# Mutating a nanobody against a Bacillales ABM domain protein

The starting design is a nanobody for which the model finds no reliable placement on its target, an ABM domain-containing protein from Bacillales. All structures and outcomes here are computed predictions, and real binding may differ.

Target sequence: MFVKVYQYHIQKNKVDEYLAIQEKASEIYGRHLDFHTMYLNSKDDATKWIEISRYKDENEYQKSMDMINQQEEIQELFKAFQSLLVTDKSEISEEDFIEKKEKYTF

Starting design: QVQLQESGGGSVQAGGSLKLSCAASGRPLITYAIGWFRQAPGQDREFVATISIFGKTKYADSVKGRFTISRDNAKNTGYLQMNSLKPEDTAVYYCAAGAGDSSIDSSSYPYWGQGTQVTVSS

Predicted structure:
Amino acid sequence: MFVKVYQYHIQKNKVDEYLAIQEKASEIYGRHLDFHTMYLNSKDDATKWIEISRYKDENEYQKSMDMINQQEEIQELFKAFQSLLVTDKSEISEEDFIEKKEKYTF
Amino acid sequence: QVQLQESGGGSVQAGGSLKLSCAASGRPLITYAIGWFRQAPGQDREFVATISIFGKTKYADSVKGRFTISRDNAKNTGYLQMNSLKPEDTAVYYCAAGAGDSSIDSSSYPYWGQGTQVTVSS
Repeated sequence: MFVKVYQYHIQKNKVDEYLAIQEKASEIYGRHLDFHTMYLNSKDDATKWIEISRYKDENEYQKSMDMINQQEEIQELFKAFQSLLVTDKSEISEEDFIEKKEKYTF
Repeated sequence: QVQLQESGGGSVQAGGSLKLSCAASGRPLITYAIGWFRQAPGQDREFVATISIFGKTKYADSVKGRFTISRDNAKNTGYLQMNSLKPEDTAVYYCAAGAGDSSIDSSSYPYWGQGTQVTVSS
């Protein structure tokens, strides 16, 4: 599994709008990709979020992103997302991983 | 389609600085990674720097610490700040855009500018 981890800071009063943007974006992405995404809010910093997205294949991800990111609706959603970032913490960190093992009991 | 036009090239003495710009038209760059590549006469095009849609950067070892890639999505423009220039930095510099991750591989970038000449004299 190819895994992307994002970290960013969302304004506290914009969480509902943030989640609505992510729901719309995942519907569009889901037309082109199989993926699993978790949206995590920090217990220690209410503005801090971690987004973890898992994809089956990095090459198919790259091809699908070219098609998806050309869509006007996705560009508008990304612009809206950026407007929800905390002004002094508007950078987004991004790191790529290869999932080696998954284990769960439920 | 994304159309890219580089500017800011020119001649400079070794140790000098230049700032390259990559202006986009046709589509907003906001969902594209931006790459800078360069090609000296008789050599293959080589990776210089890339910046993801989220601002994650990668640099070639030969420019790390001297060059800074950035983007301004409101102006639909990418930038390459080049400091402490050396004669070996002399090349045509190309801006590239692609929809995936910021990649060091030129094949990941379907859109390219026409290039701008940078000449560094000793």

Numbering is sequential along each chain, not by an antibody scheme. Each trial mutates the parent sequence, the best design so far, and its mutations are carried forward only if they improve on it.

## Trial 1: L29I+T31F+A99I+S108N

Binder Leu29 and Thr31 in CDR1 change alongside Ala99 and Ser108 in CDR3, none having an assignable contact. If tested, the variant should come out behind the parent sequence. It also lacks a dependable pose, so contacts cannot explain the decline.

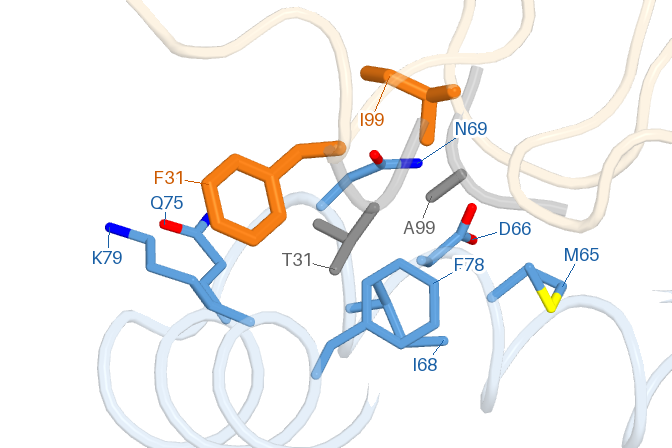
T31F and A99I near target Met65, Asn69 and Phe78, with old side chains gray, new ones orange and target residues blue. Throughout, dashed lines are the polar contacts of just the one model drawn; a bond that most other predictions lack is treated as absent in the text.

## Trial 2: R27Y+T31D+G100F+D101P

Binder Arg27 and Thr31 in CDR1 and Gly100 and Asp101 in CDR3, all without known partners, are replaced. This form is predicted to perform worse than the parent sequence. Its placement stays uncertain, and the cause is unknown.

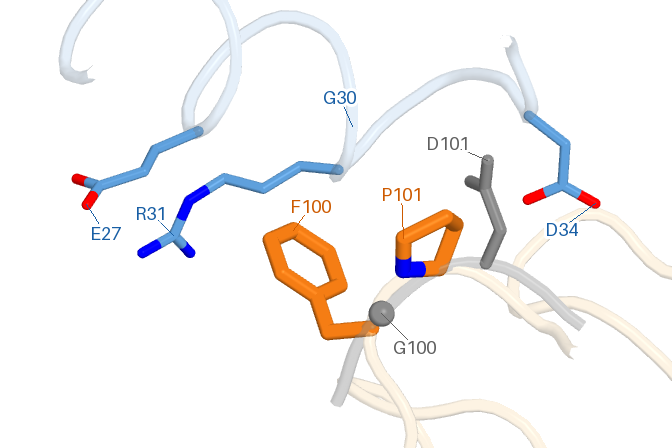
D101P and G100F near target Glu27, Arg31 and Asp34, with the old binder laid onto the new pose.

## Trial 3: I30F+I53M+K56D

Binder Ile30 in CDR1 and Ile53 in CDR2 stay hydrophobic, while CDR2's Lys56 reverses charge; none has defined contacts. The computed effect on binding is unfavorable. Again, no trustworthy interface emerges to explain it.

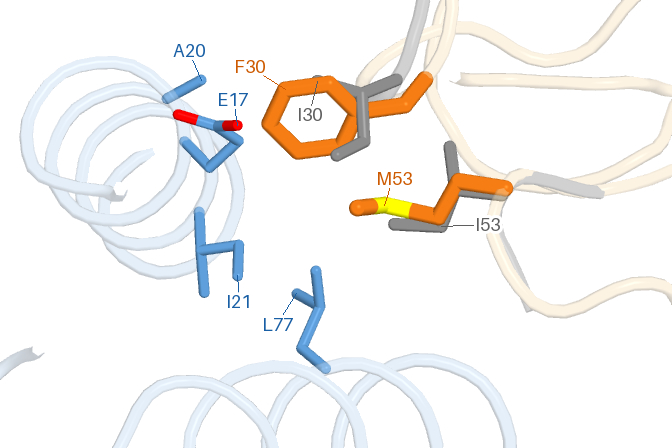
I30F and I53M near target Glu17, Ile21 and Leu77, with the old binder laid onto the new pose.

## Trial 4: I53K+K56L+S106A

Binder Ile53 gains a charge, Lys56 loses one, and Ser106 in CDR3 loses its hydroxyl, all without established partners. According to the prediction, the binder becomes better at holding the target, and this variant is the new parent sequence.

A defined pose appears, with binder Lys53 against target Phe78, binder Leu56 against target Glu94, and binder Ala106 making no consistent contact. Lysine's hydrocarbon stem may suit the aromatic ring while leaving its charge exposed, but no mutation can be credited alone.

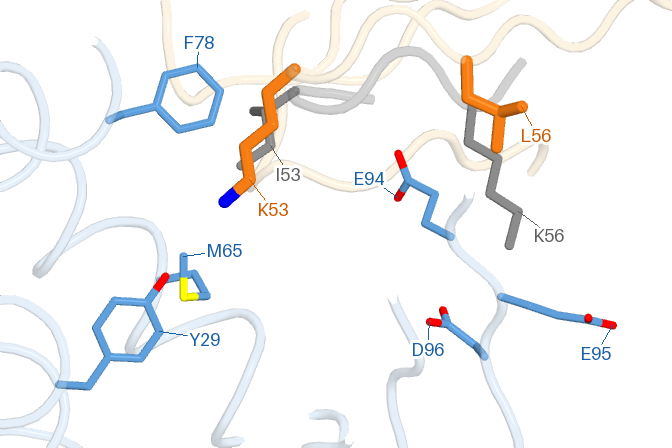
I53K and K56L near target Phe78 and Glu94.

## Trial 5: R27H+T31H+G100Q

Binder Arg27 rests on target Gln70. Binder Thr31 hydrogen-bonds to target Asn69 and lies against Gln75 and Phe78, while binder Gly100 grazes Asn69. The variant's predicted affinity falls far below that of the parent sequence. The pose becomes uncertain, perhaps because histidine cannot fit threonine's compact polar site.

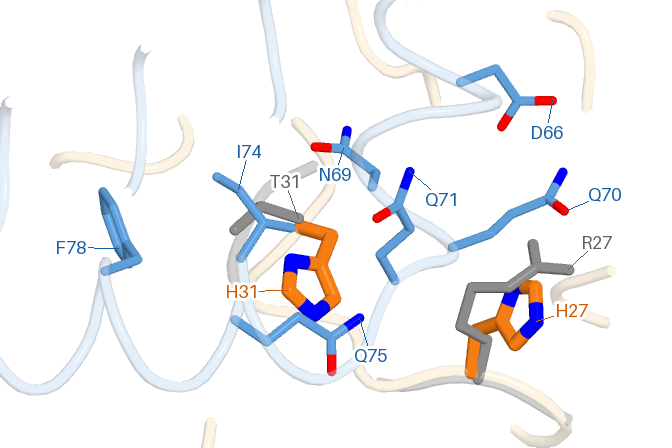
T31H and R27H near target Asn69, Gln70 and Gln75, with the variant laid onto the earlier pose.

## Trial 6: S52R+F54W+L56R+D101E

Binder Ser52 hydrogen-bonds to target Glu94, which binder Leu56 also touches. Binder Phe54 sits against target Tyr6, Phe78 and Ile92. Binder Asp101 forms a salt bridge with target Lys4, close to the like charges of Glu94 and Asp96.

After these mutations, the expected affinity is lower. No clear pose remains. Although arginines could complement the target's acids, four larger side chains may crowd this surface.

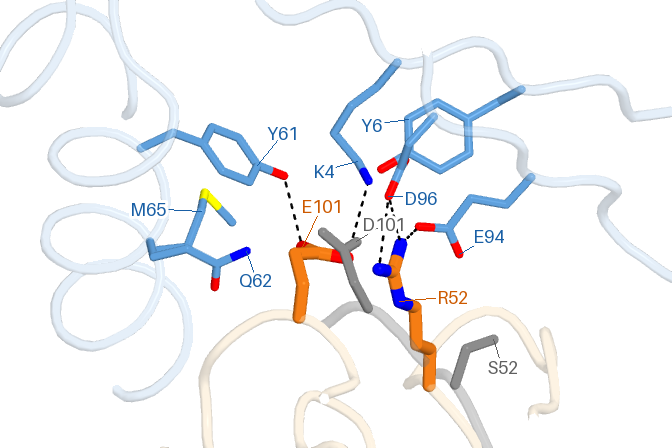
D101E and S52R near target Lys4, Glu94 and Asp96.

## Trial 7: I30F+Y32W+K53R+Y111E

Binder Ile30 contacts target Gln75, Phe78 and Lys79, and binder Lys53 shares Phe78. Binder Tyr32 and CDR3's Tyr111 both hydrogen-bond to target Asp66, with Tyr32 also touching Asn69.

If tested, the variant should fall far behind the parent sequence. Its placement is unresolved. Removing both hydroxyls and bringing a glutamate toward target Asp66 plausibly contributes.

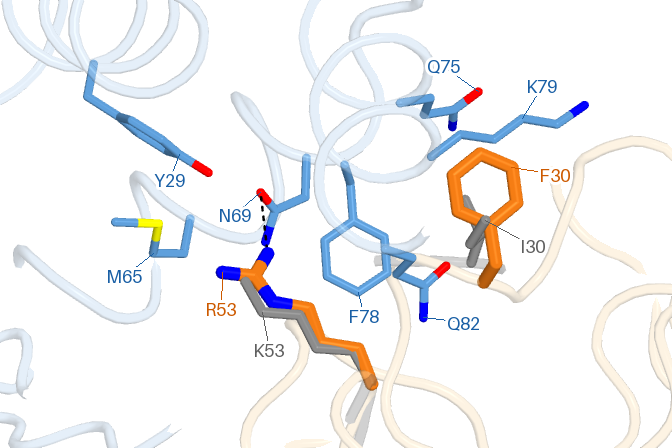
I30F and K53R near target Gln75, Phe78 and Lys79.

## Trial 8: R27Y+I30Q+D101S+S108Y

Binder Arg27 touches target Gln70, and binder Ile30 lies along target Gln75, Phe78 and Lys79. Binder Asp101 pairs with target Lys4 beside two acids, while binder Ser108 has no regular partner. This form is predicted to perform far better and becomes the parent sequence.

Binder Tyr27 keeps the Gln70 contact. Binder Gln30 still meets target Phe78 and Lys79 but adds hydrogen bonds to Gln75's side chain and backbone. Binder Ser101 hydrogen-bonds to target Lys4 and Asp96, probably relieving repulsion. Binder Tyr108 lies against target Glu58 and Gln62 and hydrogen-bonds to both, with a backbone bond to the latter.

Elsewhere, binder Thr31 gains a bond to target Gln75 and packing against Asn69, and binder Ala99 reaches target Asp66. Better polar matching and a wider interface probably share the gain.

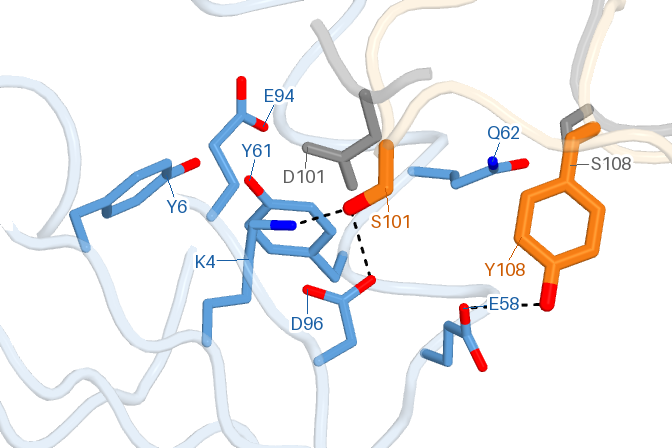
D101S and S108Y near target Lys4, Glu58, Gln62 and Asp96.

## Trial 9: Y27W+Y32L+G100D

Binder Tyr27 leans on target Gln70, binder Tyr32 engages target Asp66 and Asn69, and binder Gly100 brushes target Tyr61 and Gln62. The computed effect on binding is strongly unfavorable. The model cannot settle on a pose. Leucine cannot bond to Asp66, and the added aspartate may suit this acidic region poorly.

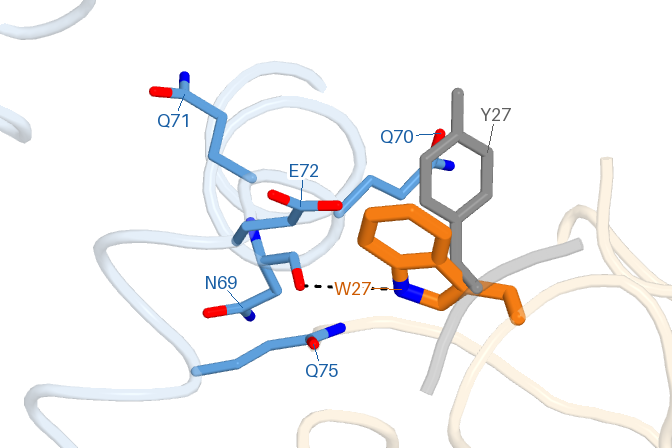
Y27W near target Asn69, Gln70 and Gln71.

## Trial 10: Y27K+P28K+Q30E+F54I

Binder Tyr27 and Pro28 touch target Gln70 and Gln75, respectively, and binder Gln30 bonds to Gln75. Binder Phe54 nestles among target Tyr6, Phe78, Phe81 and Ile92.

According to the prediction, the binder becomes much worse at holding the target. Its pose is doubtful. Glutamate lacks glutamine's hydrogen-bond donor, and isoleucine may underfill the aromatic site.

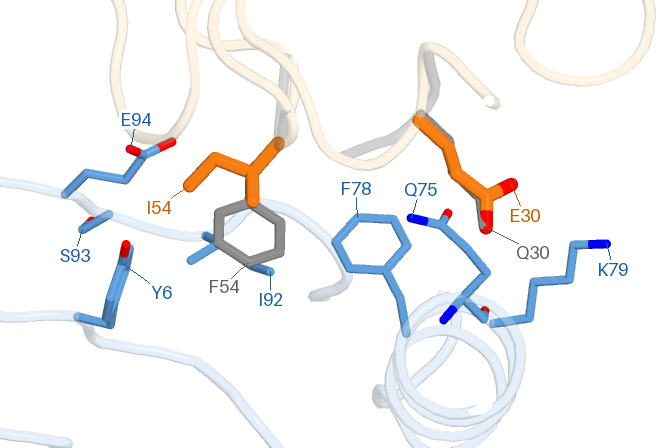
F54I and Q30E near target Tyr6, Gln75 and Phe78, with the variant laid onto the earlier pose.

## Trial 11: T31W+Y32I+F54Y+L56F

Binder Thr31 bonds to target Asn69 and Gln75, and binder Tyr32 to target Asp66. Binder Phe54 occupies the aromatic site, and binder Leu56 touches target Glu94. Predicted affinity drops sharply relative to the parent sequence. No credible placement survives, possibly because CDR1 loses both hydroxyls and takes on a bulky tryptophan.

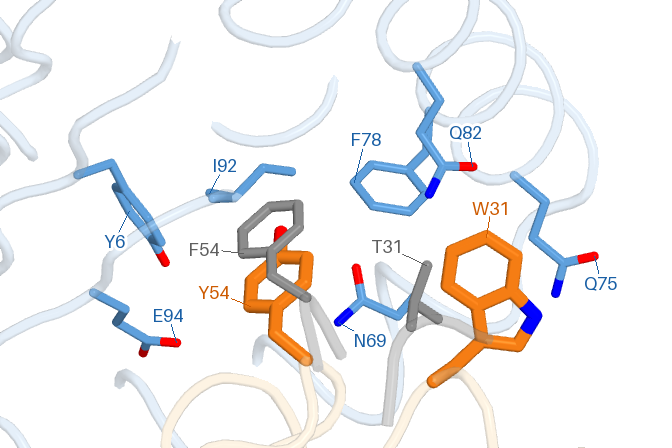
F54Y and T31W near target Tyr6, Asn69 and Phe78.

## Trial 12: Y27L+K53V+Y108H

Binder Tyr27 meets target Gln70, binder Lys53 meets target Phe78, and binder Tyr108 bonds to target Glu58 and Gln62. After these mutations, the expected affinity is lower.

Binder Leu27 and Val53 keep their partners, but His108 only skims its two, suggesting that tyrosine's reach matters. Binder Thr31 also loses a bond to target Asn69, and binder Phe54 loses target Phe81, although binder Tyr32 gains a bond to target Asp66's backbone.

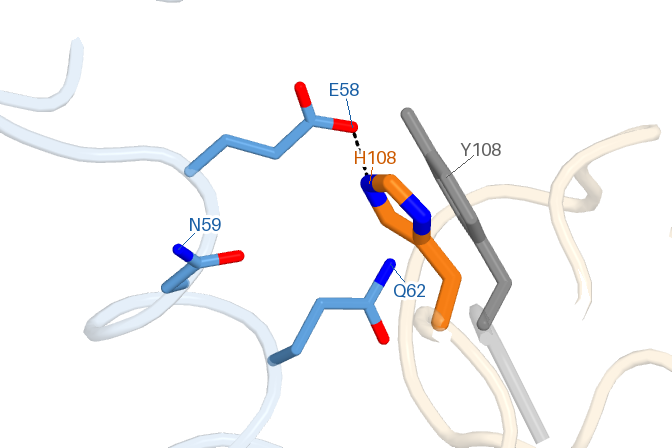
Y108H near target Glu58, Asn59 and Gln62.

## Trial 13: T31N+Y32A+G100M+Y111R

Binder Thr31 bonds to target Asn69 and Gln75, binder Tyr32 and Tyr111 share target Asp66, and binder Gly100 lightly touches target Tyr61 and Gln62. If tested, the variant should trail the parent sequence badly. It has no well-defined pose. Arginine could pair with Asp66, but any benefit seems outweighed, perhaps by losing both tyrosines.

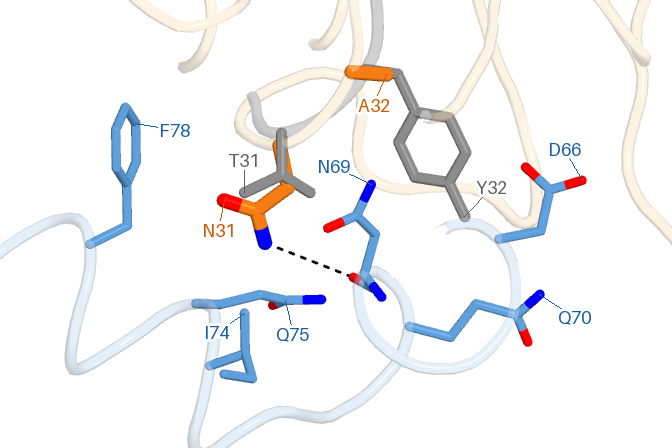
T31N and Y32A near target Asp66, Asn69 and Gln75.

## Trial 14: Y32W+F54E+L56Y+S101Y

Binder Tyr32 bonds to target Asp66, and binder Ser101 to target Lys4 and Asp96. Binder Phe54 fills the aromatic site, and binder Leu56 adjoins target Glu94. This form is predicted to perform far worse than the parent sequence. Its position is uncertain; burying glutamate among nonpolar groups is one likely cost.

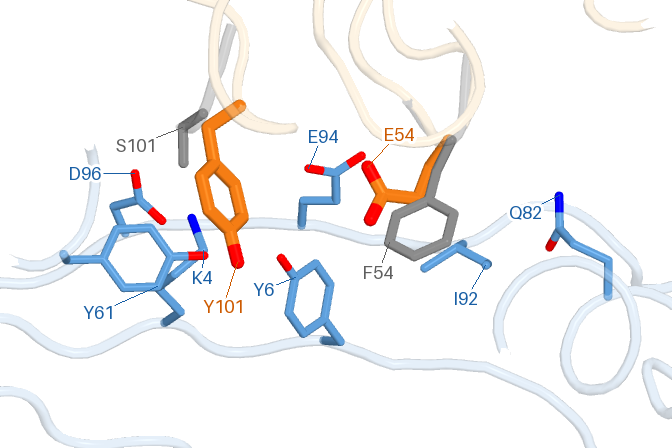
F54E and S101Y near target Lys4, Tyr6 and Asp96, with the variant laid onto the earlier pose.

## Trial 15: S52G+K53F+G100A+Y108S

Binder Ser52 bonds to target Glu94, and binder Lys53 touches target Phe78. Binder Gly100 skirts target Tyr61 and Gln62, while binder Tyr108 engages target Glu58 and Gln62. The computed effect on binding is highly unfavorable. The pose loses definition, plausibly because glycine cannot bond like serine, nor serine reach like tyrosine.

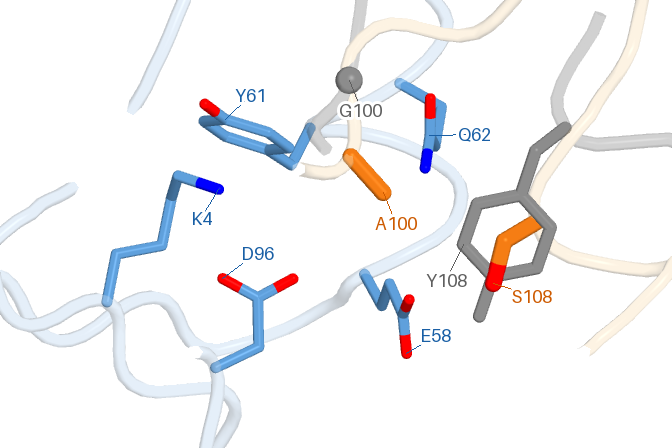
Y108S and G100A near target Glu58, Tyr61 and Gln62.

## Trial 16: Q30I+Y32H+F54Y

Binder Gln30 and Tyr32 bond to target Gln75 and Asp66, respectively, and binder Phe54 sits in the aromatic site. According to the prediction, the binder becomes far worse at holding the target.

Binder Ile30 and His32 retain some packing but lose those bonds, and binder Tyr54 no longer touches target Phe81. Binder Thr31 loses its side-chain bonds to target Asn69 and Gln75. New backbone-mediated bonds from binder Thr31 and Ala99 to Asn69 apparently cannot compensate.

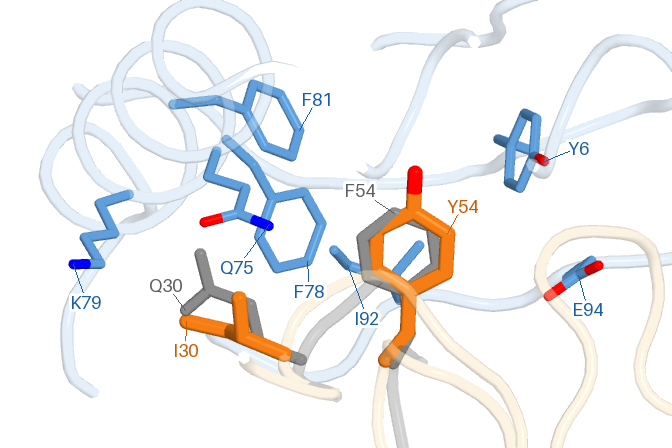
F54Y and Q30I near target Gln75, Phe78 and Phe81.

## Trial 17: F54Y+A99W+Y111G

Binder Phe54 occupies the aromatic site, binder Ala99 lies against target Met65 and Asp66, and binder Tyr111 bonds to Asp66. Predicted affinity is greatly reduced relative to the parent sequence. No convincing pose remains. Tryptophan may overfill alanine's space, and glycine removes a partner for Asp66.

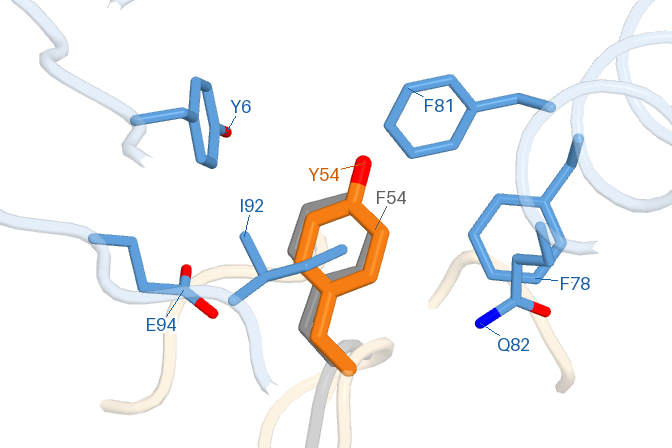
F54Y near target Tyr6, Phe78 and Phe81.

## What the predictions favor

The best design comes from trial 8 and carries R27Y+I30Q+I53K+K56L+D101S+S106A+S108Y. It is predicted to bind far better than the starting design, with moderate confidence in its interface.

Final design: QVQLQESGGGSVQAGGSLKLSCAASGYPLQTYAIGWFRQAPGQDREFVATISKFGLTKYADSVKGRFTISRDNAKNTGYLQMNSLKPEDTAVYYCAAGAGSSSIDASYYPYWGQGTQVTVSS

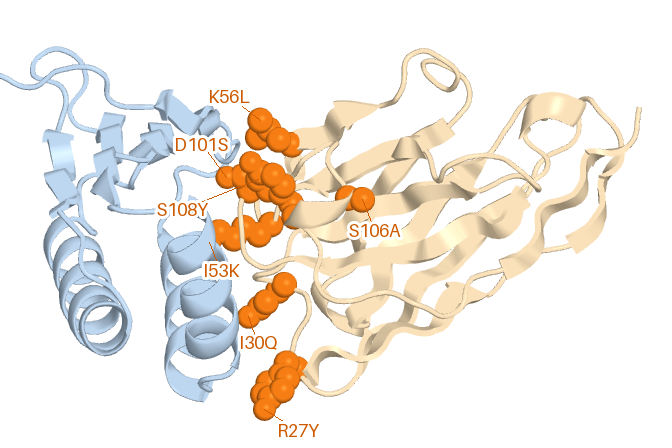
The final complex, with the target pale blue, the binder pale orange and side chains that differ from the start as orange spheres.

Because no mutation is tested alone, these preferences are inferences. The predictions favor phenylalanine at binder position 54, among target Tyr6, Phe78, Phe81 and Ile92, with binder Lys53 and Leu56 alongside. Around this nonpolar center they favor neutral hydrogen-bonding side chains. Binder Gln30 and Thr31 serve target Gln75 and Asn69, binder Tyr32 and Tyr111 serve target Asp66, and binder Tyr108 reaches target Glu58 and Gln62. Small serines at binder positions 52 and 101 suit the charged strands bearing target Lys4, Glu94 and Asp96.

The changes to avoid are added bulk at binder positions 31, 99 and 100, acidic side chains facing the target's acids, and any replacement of binder Tyr32 or Phe54, since every variant altering either is predicted to bind worse.